# Fitting a helical minibinder to a DUF306 protein

The target is a DUF306 domain-containing protein from Bacteroidetes bacterium HGW-Bacteroidetes-6, and the sequence may cover only one domain.

Target sequence: MKTPKLIYAAMILITVLATSCGGNKTANDKKNEEQTAVSPKERLDGKWKIVKATGEFASMNEGTLYTFEGTEKLSTKLGIIETKGKIVNIDDSTFAVLFDGMQNNSNFSYHFEGKNLILEPKNSNQIFTLEKQ

Starting 76-residue binder: DLEKAIKALIAIAEAIMEAAKNSNIYNIAKMPKHKLKILEEIVKKGDKEKEEEIKRLIKRIYKVLAKLVEKVKKLQ

Predicted starting complex, target first:
Amino acid sequence: MKTPKLIYAAMILITVLATSCGGNKTANDKKNEEQTAVSPKERLDGKWKIVKATGEFASMNEGTLYTFEGTEKLSTKLGIIETKGKIVNIDDSTFAVLFDGMQNNSNFSYHFEGKNLILEPKNSNQIFTLEKQ
Amino acid sequence: DLEKAIKALIAIAEAIMEAAKNSNIYNIAKMPKHKLKILEEIVKKGDKEKEEEIKRLIKRIYKVLAKLVEKVKKLQ
């Protein structure tokens, strides 16, 4: 059996390196600061792109741009197809949009997973993963 | 004729929605129908430079509608 000091030195060195690499956890602290400053519904503002659409009928939606103007307007673009609507109800997990030319609201639930917006048109069996543009 | 093709697809979407008004298929068909109506207005403007893009978008929407028709048949 080797001397106990050599085993302790190896274990201490590994622990110190892990602690030093653990200092890279400052990114987690930045993440926490960002989340405490902005509510979910305020995070929607801006332009997003559907990079993944899951669901049996969801395939046509990939590549669609979603542009939120504050909490008041939503527009979408898929090539030359552009839709526009007013956000008529919004909280930190859901919103409703009345798109121009439609008679009824389109209802969505949403949440964030890291930088991604996860968007679910209600009662559609579709889930959209959107990346900020 | 792109305008006639779009009108036929709108009619299919409307038939899907009527047959499936008590299911999630109704909700799934609403936005494809709306997008087809937008494409119909674009085609009516007669912009020949957009025809190939319109054909590609029609094909994407058609694939979804064909799947929805198969699901509606199972509801019956």

The site combines hydrophobic target side chains (Phe57, Met60, Leu78, Ile80, Ile81, Phe99) with polar loop residues such as Glu56, Asp100 and Asn123. The binder meets them with its second and third helices.

All structures and outcomes here are computed rather than measured, with changes in binding judged by a structure prediction model's score for each interface. Each candidate carries script-chosen swaps and is compared with the incumbent, the best design so far.

## I61F+V64N+K67R

On binder helix 3, Ile61 touches target Met60, Val64 touches target Phe57 and Met60, and Lys67 lies against target Phe57 while hydrogen-bonding to the Glu56 backbone. The candidate is expected to be a stronger binder and becomes the incumbent.

The new Phe61 spans target Met60 and Ile81, Asn64 retains target Phe57, and Arg67 only grazes the surface. The ring may usefully join two hydrophobic patches, though no swap is tested alone.

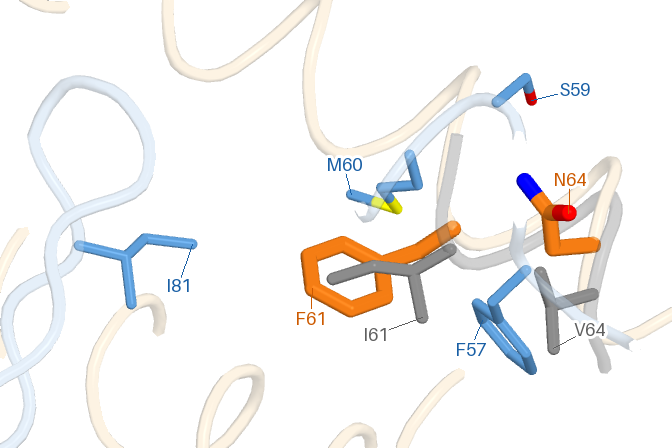
V64N and I61F, old side chains gray and new ones orange, with target Phe57, Ser59, Met60 and Ile81 in blue. The close-ups each come from a single predicted structure, whose polar contacts are dashed; the text goes by what most predictions agree on, which may be fewer bonds.

## P32Y+I38H

On binder helix 2, Pro32 rests on target Phe57, and Ile38 on target Ile81 and Thr83. By the model, this candidate is far less likely to bind.

The binder shifts, with Tyr32 meeting target Met60 and His38 keeping only target Thr83. A polar imidazole may be poor cover for the target's Ile81, and tyrosine may need more room than proline leaves.

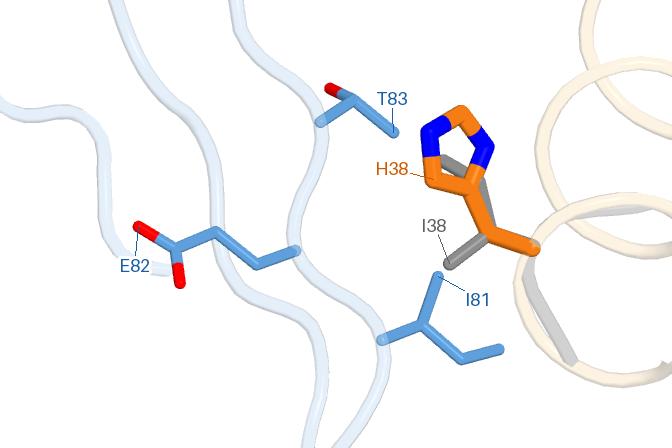
I38H in overlay, with target Ile81, Glu82 and Thr83.

## I28H+R60Y+N64K

Binder Ile28 contacts target Glu56, Phe57 and Ser124, Arg60 contacts target Met60 and bonds to the Ser59 backbone, and Asn64 touches target Phe57. The result is far inferior by the score.

In an altered pose, Tyr60 spreads over target Phe57, Met60 and Leu78 and bonds to Asn61, while Lys64 stays on target Phe57. His28 bonds to the target's Asn123 backbone, which binder Asn27 releases. The added contacts apparently cannot repay the disturbance to helix 2.

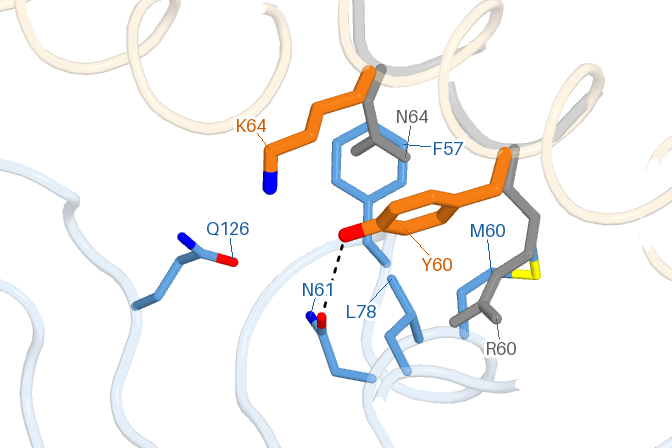
R60Y and N64K in overlay, with target Phe57, Met60, Asn61 and Leu78.

## N24M+L39N

Binder Asn24 lies against target Asn123 and Ser124, and Leu39 against target Ile81. The candidate is expected to be a much weaker binder.

The model cannot place it reliably, so its contacts are unknown. One plausible cost is putting a polar amide against a hydrophobic isoleucine.

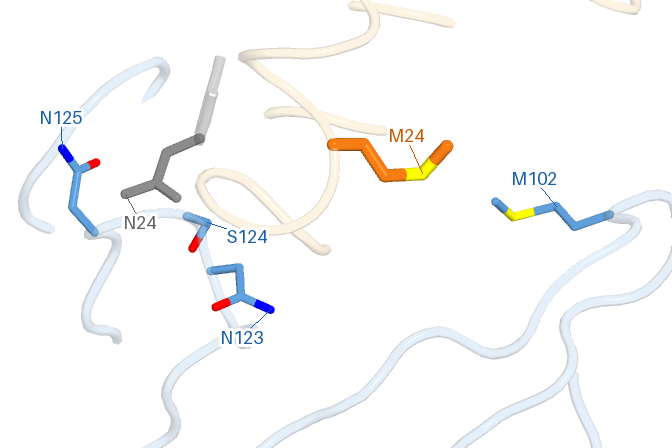
N24M laid onto the incumbent's pose, near target Asn123, Ser124 and Asn125.

## I28P+I54T

Binder Ile28 sits among target Glu56, Phe57 and Ser124, whereas Ile54 just brushes target Ile80. This pair is inferior by the score.

Thr54 keeps that faint contact, but Pro28 hardly reaches target Phe57, and binder Asn24 leaves target Asn123 and Ser124. Proline offers less side chain and no backbone NH, so it may both loosen the packing and distort the helix.

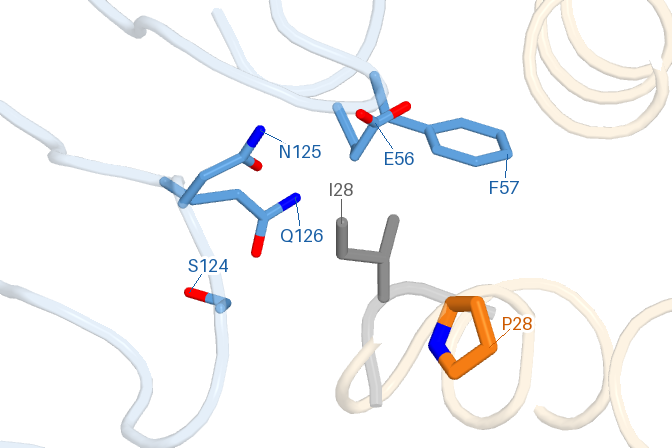
I28P with target Glu56, Phe57 and Ser124.

## I28F+L39F

Phenylalanine replaces both binder Ile28, beside target Glu56, Phe57 and Ser124, and binder Leu39, beside target Ile81. The model makes this candidate much less likely to bind.

No dependable arrangement emerges. Both swaps preserve hydrophobicity, which suggests a problem of size or shape at one or both positions.

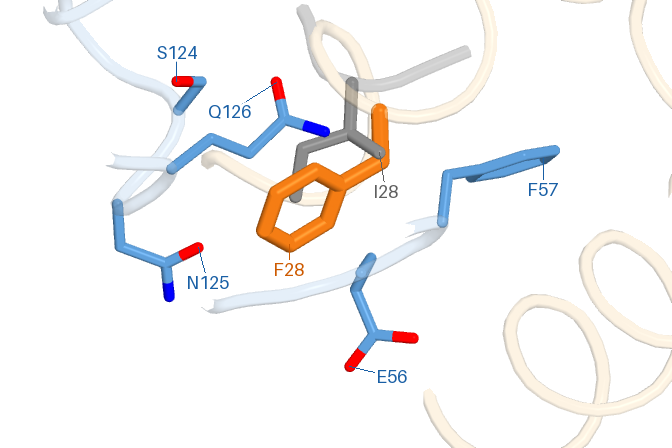
I28F laid onto the incumbent's pose, near target Phe57, Ser124 and Gln126.

## H34D+R67K

Binder His34 bonds to the target's Asp100 backbone and touches Gly101 and Met102, while Arg67 skims target Glu56 and Ser59. By the score, the candidate is greatly inferior.

Its placement is uncertain. Lys67 was compatible with the starting complex, so suspicion falls on binder Asp34, which brings negative charge toward an acidic target residue.

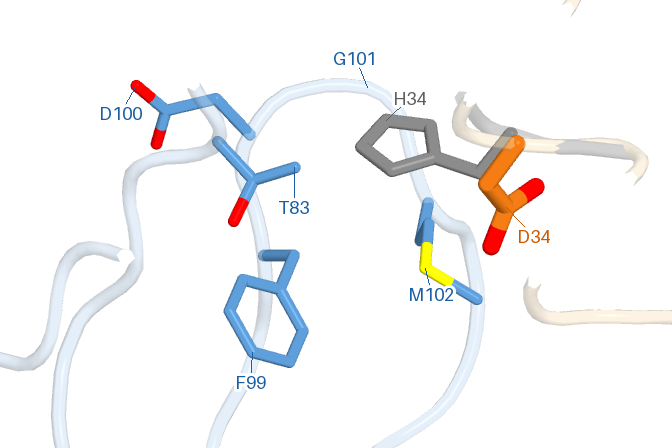
H34D laid onto the incumbent's pose, near target Asp100, Gly101 and Met102.

## L68F+K71Q

Binder Leu68 and Lys71, late in helix 3, both touch target Glu56, the lysine through a salt bridge. A weaker binder is expected.

Phe68 settles on target Phe57, and Gln71 finds no lasting partner. Losing the charge pair probably costs more than the aromatic contact returns.

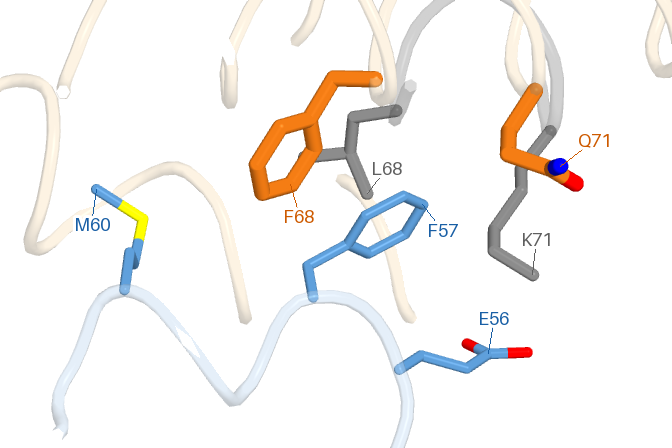
L68F and K71Q with target Glu56, Phe57 and Met60.

## L57F+F61E

Binder Leu57 covers target Ile80 and Ile81, and Phe61 covers target Met60 and Ile81. The candidate is far less likely to bind, by the model.

The pose moves, leaving the binder's Phe57 on target Ile81 alone and Glu61 scarcely reaching target Met60. A carboxylate is costly to remove from water and probably ill suited to this hydrophobic centre.

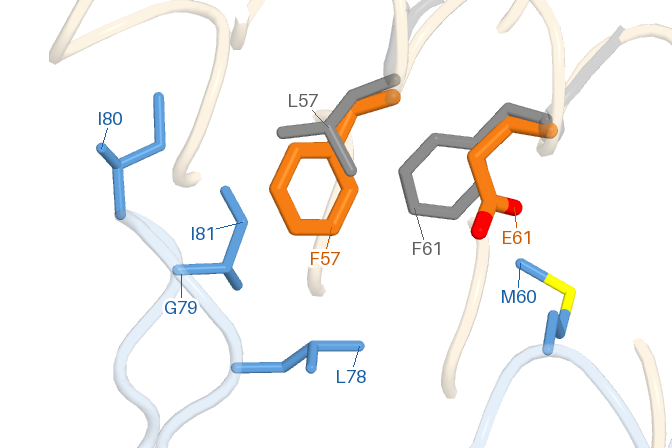
L57F and F61E in overlay, with target Met60, Ile80 and Ile81.

## N27G+L65I

Binder Asn27 rests on target Asn123 and bonds to its backbone, while Leu65 touches target Phe57. The swaps give a design that is inferior by the score.

Ile65 preserves its contact, but Gly27 has no stable one. The missing hydrogen bond and glycine's low helix propensity are both reasonable explanations.

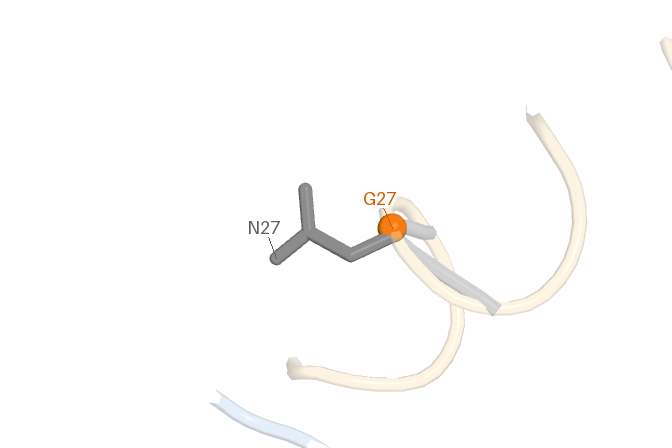
N27G in overlay, with no target residue close enough to draw.

## P32L+K35Y

Binder Pro32 meets target Phe57, and Lys35 lies across target Ile81 and Thr83. This candidate is expected to be a far weaker binder.

Leu32 moves to target Met60 and Tyr35 adds target Leu78, but binder His34 loses its bond to target Asp100. As in the candidate with P32Y, a larger residue at position 32 accompanies losses along helix 2, hinting that bulk there unseats it.

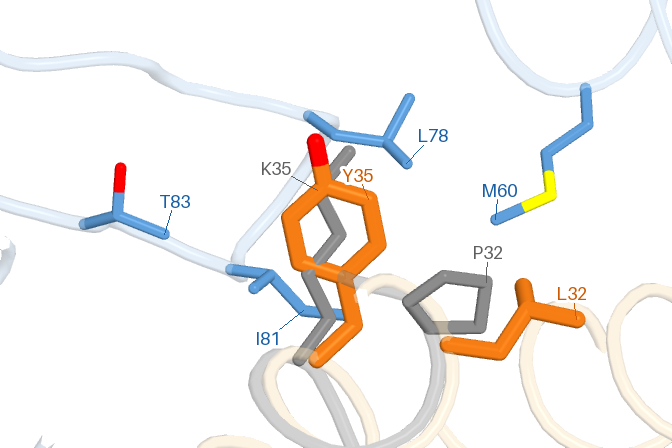
K35Y and P32L in overlay, with target Met60, Leu78, Ile81 and Thr83.

## K35L+R60K

Binder Lys35 contacts target Ile81 and Thr83, and Arg60 contacts target Met60 while bonding to the Ser59 backbone. Binding is less likely, by the model.

Leu35 keeps only target Ile81 and Lys60 only target Met60. Binder Glu53 also loses its bond to the target's Ile80 backbone. Both replacements are shorter, so reach and hydrogen bonding may be what is missing.

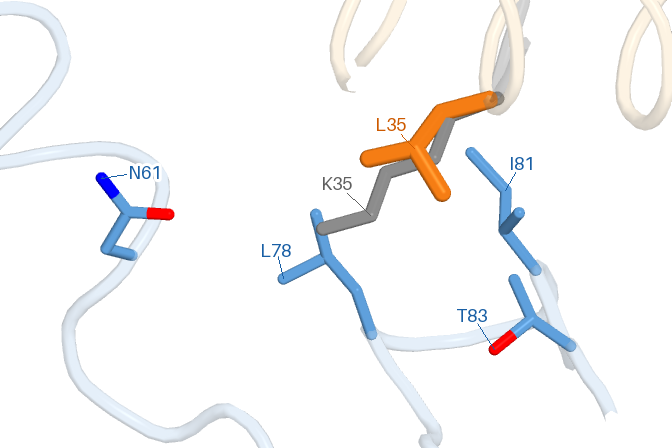
K35L with target Leu78, Ile81 and Thr83.

## N27A+L39F

Binder Asn27 bonds to the target's Asn123 backbone, and Leu39 leans on target Ile81. The pair proves far inferior by the score.

The model settles on no trustworthy complex, as with both earlier candidates that replaced Leu39. That pattern suggests a need for leucine's particular shape, although alanine also removes a hydrogen-bonding amide.

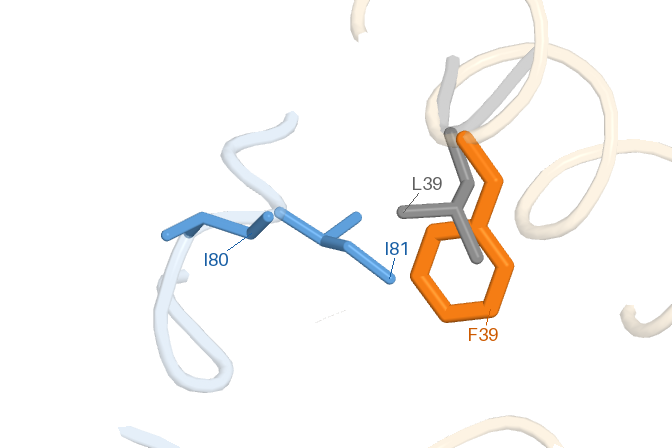
L39F laid onto the incumbent's pose, near target Ile80 and Ile81.

## E53W+L68K

Binder Glu53 touches target Ile80 and bonds to its backbone, while Leu68 adjoins target Glu56. A much weaker binder is expected.

The structure is too uncertain to supply contacts. Tryptophan cannot accept a backbone hydrogen bond as glutamate can, which may free this end of the interface.

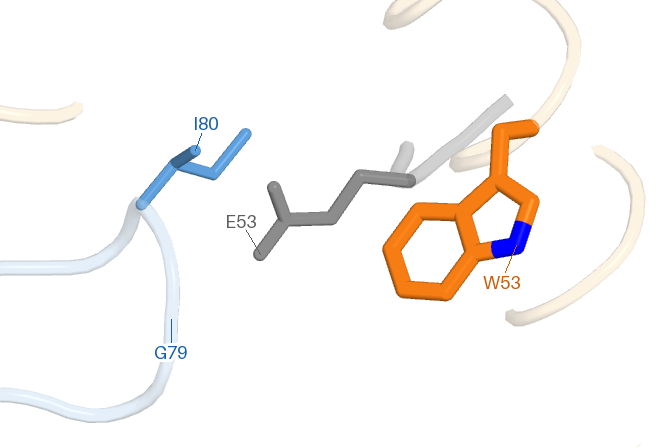
E53W laid onto the incumbent's pose, near target Gly79 and Ile80.

## M31W+R60L+R67T

Binder Met31 touches target Phe99, Arg60 engages target Met60 and the Ser59 backbone, and Arg67 grazes target Glu56 and Ser59. By the model, the candidate is much less likely to bind.

Trp31 extends to target Met102 and Ser106, Leu60 retains only target Met60, and Thr67 disengages. Backbone bonds from binder positions 34 and 60 disappear, and the broader packing seems not to replace them.

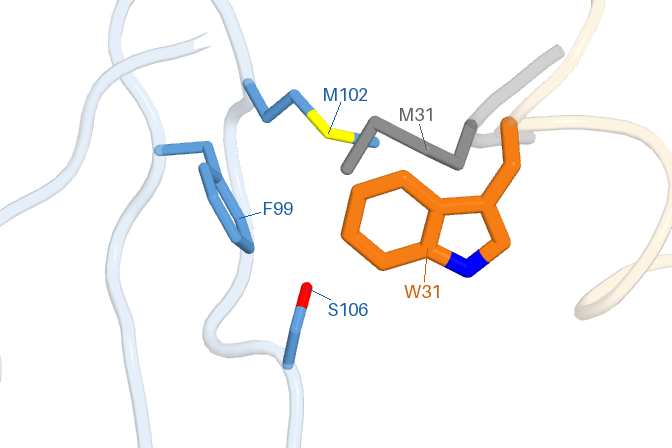
M31W in overlay, with target Phe99, Met102 and Ser106.

## N24P+K35R

Binder Asn24 touches target Asn123 and Ser124, and Lys35 touches target Ile81 and Thr83. The candidate is superior by the score and becomes the incumbent.

Pro24 rests on target Ser124 and Asn125, while Arg35 lies along target Leu78 and Ile81 and hydrogen-bonds to Thr76. Arginine's long stem and polar tip plausibly suit this mixed surface, and proline may steady the start of helix 2. Their separate contributions are unknown.

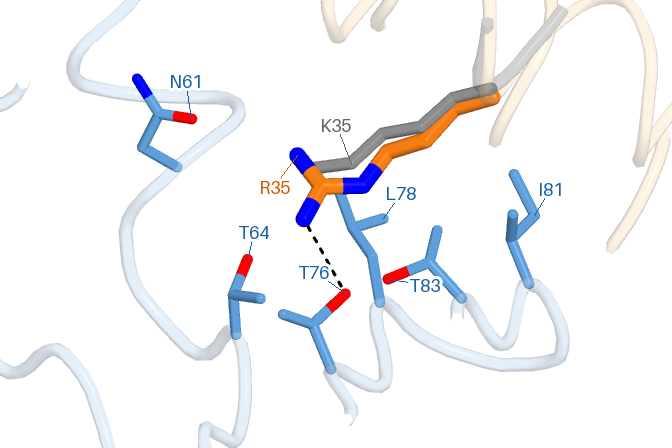
K35R with target Thr76, Leu78 and Ile81.

## K21P+M31F

Binder Lys21 occupies a loop without lasting target contact, and Met31 touches target Phe99. The candidate is about equal by the score, so the incumbent stays.

Pro21 remains unengaged, while Phe31 adds target Thr83 and Met102. Losses elsewhere, including binder Asn64's bond to target Ser59, may offset that packing.

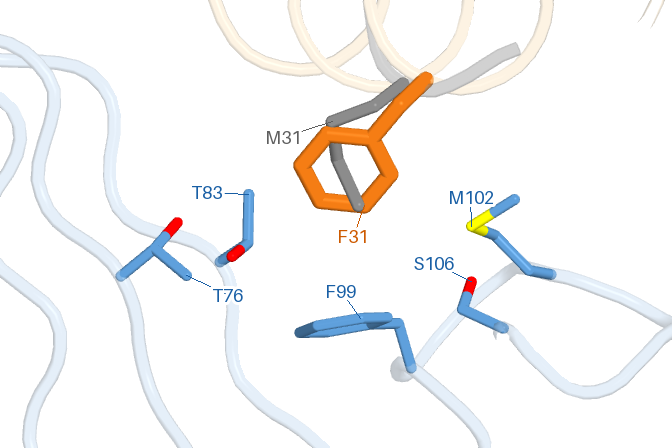
M31F with target Thr83, Phe99 and Met102.

## M31W+I42V

Binder Met31 sits against target Phe99, and Ile42 against target Ile80. This design is expected to be a weaker binder.

Trp31 adds target Met102, but Val42 nearly loses target Ile80, and binder Arg35 leaves target Leu78. Valine may be too short, or tryptophan too large where phenylalanine appeared tolerable.

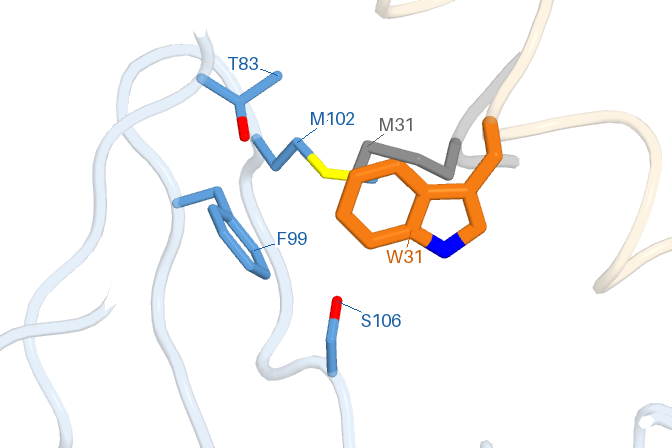
M31W with target Thr83, Phe99 and Met102.

## I6V+E70A

Neither Ile6 on binder helix 1 nor Glu70 on helix 3 consistently touches the target. By the model, the candidate is about as likely to bind, and the incumbent is retained.

Val6 and Ala70 also stay out of the interface, which probably explains the indifference.

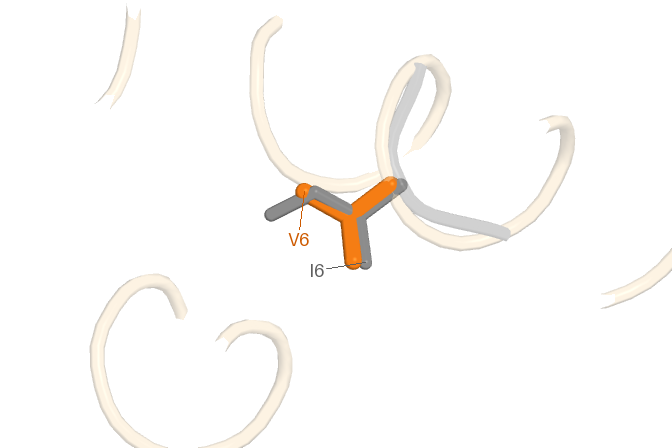
I6V in overlay, with no target residue close enough to draw.

## What the target wants

The best design carries N24P+K35R+I61F+V64N+K67R. Its interface is confidently modelled, and it is expected to be a stronger binder than the start.

Final sequence: DLEKAIKALIAIAEAIMEAAKNSPIYNIAKMPKHRLKILEEIVKKGDKEKEEEIKRLIKRFYKNLARLVEKVKKLQ

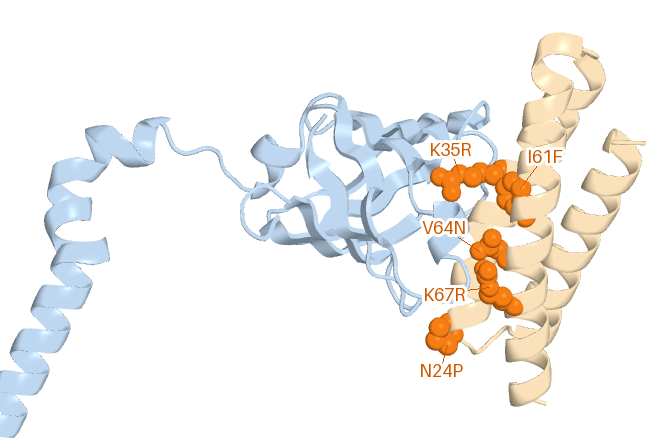
The final complex, target pale blue and binder pale orange, with side chains that differ from the start as orange spheres.

The predictions favor a hydrophobic centre held by polar contacts, although the swaps came in groups and each positional preference is an inference. An aromatic ring at binder position 61 spans target Phe57, Met60 and Ile81. The binder's aliphatic Ile38, Leu39, Ile42 and Leu57 cover the target's Ile80 and Ile81, while binder Ile28 and compact Pro32 fit against target Phe57.

Around that centre, they favor proline at binder position 24 together with arginine at 35, which reaches target Thr76. They also favor side chains that bond to the target's backbone, at binder Asn27, His34, Glu53 and Arg60, and a positive charge at 71 opposite target Glu56. Binder Asn64 and Arg67 add hydrogen bonds to target Ser59.

The predictions argue against charge at binder position 61, an acid at 34, extra bulk at 28, 32 or 39, and polar replacements at 38 or 39. They also discourage adding hydrophobic contacts at the expense of the surrounding hydrogen bonds and salt bridge.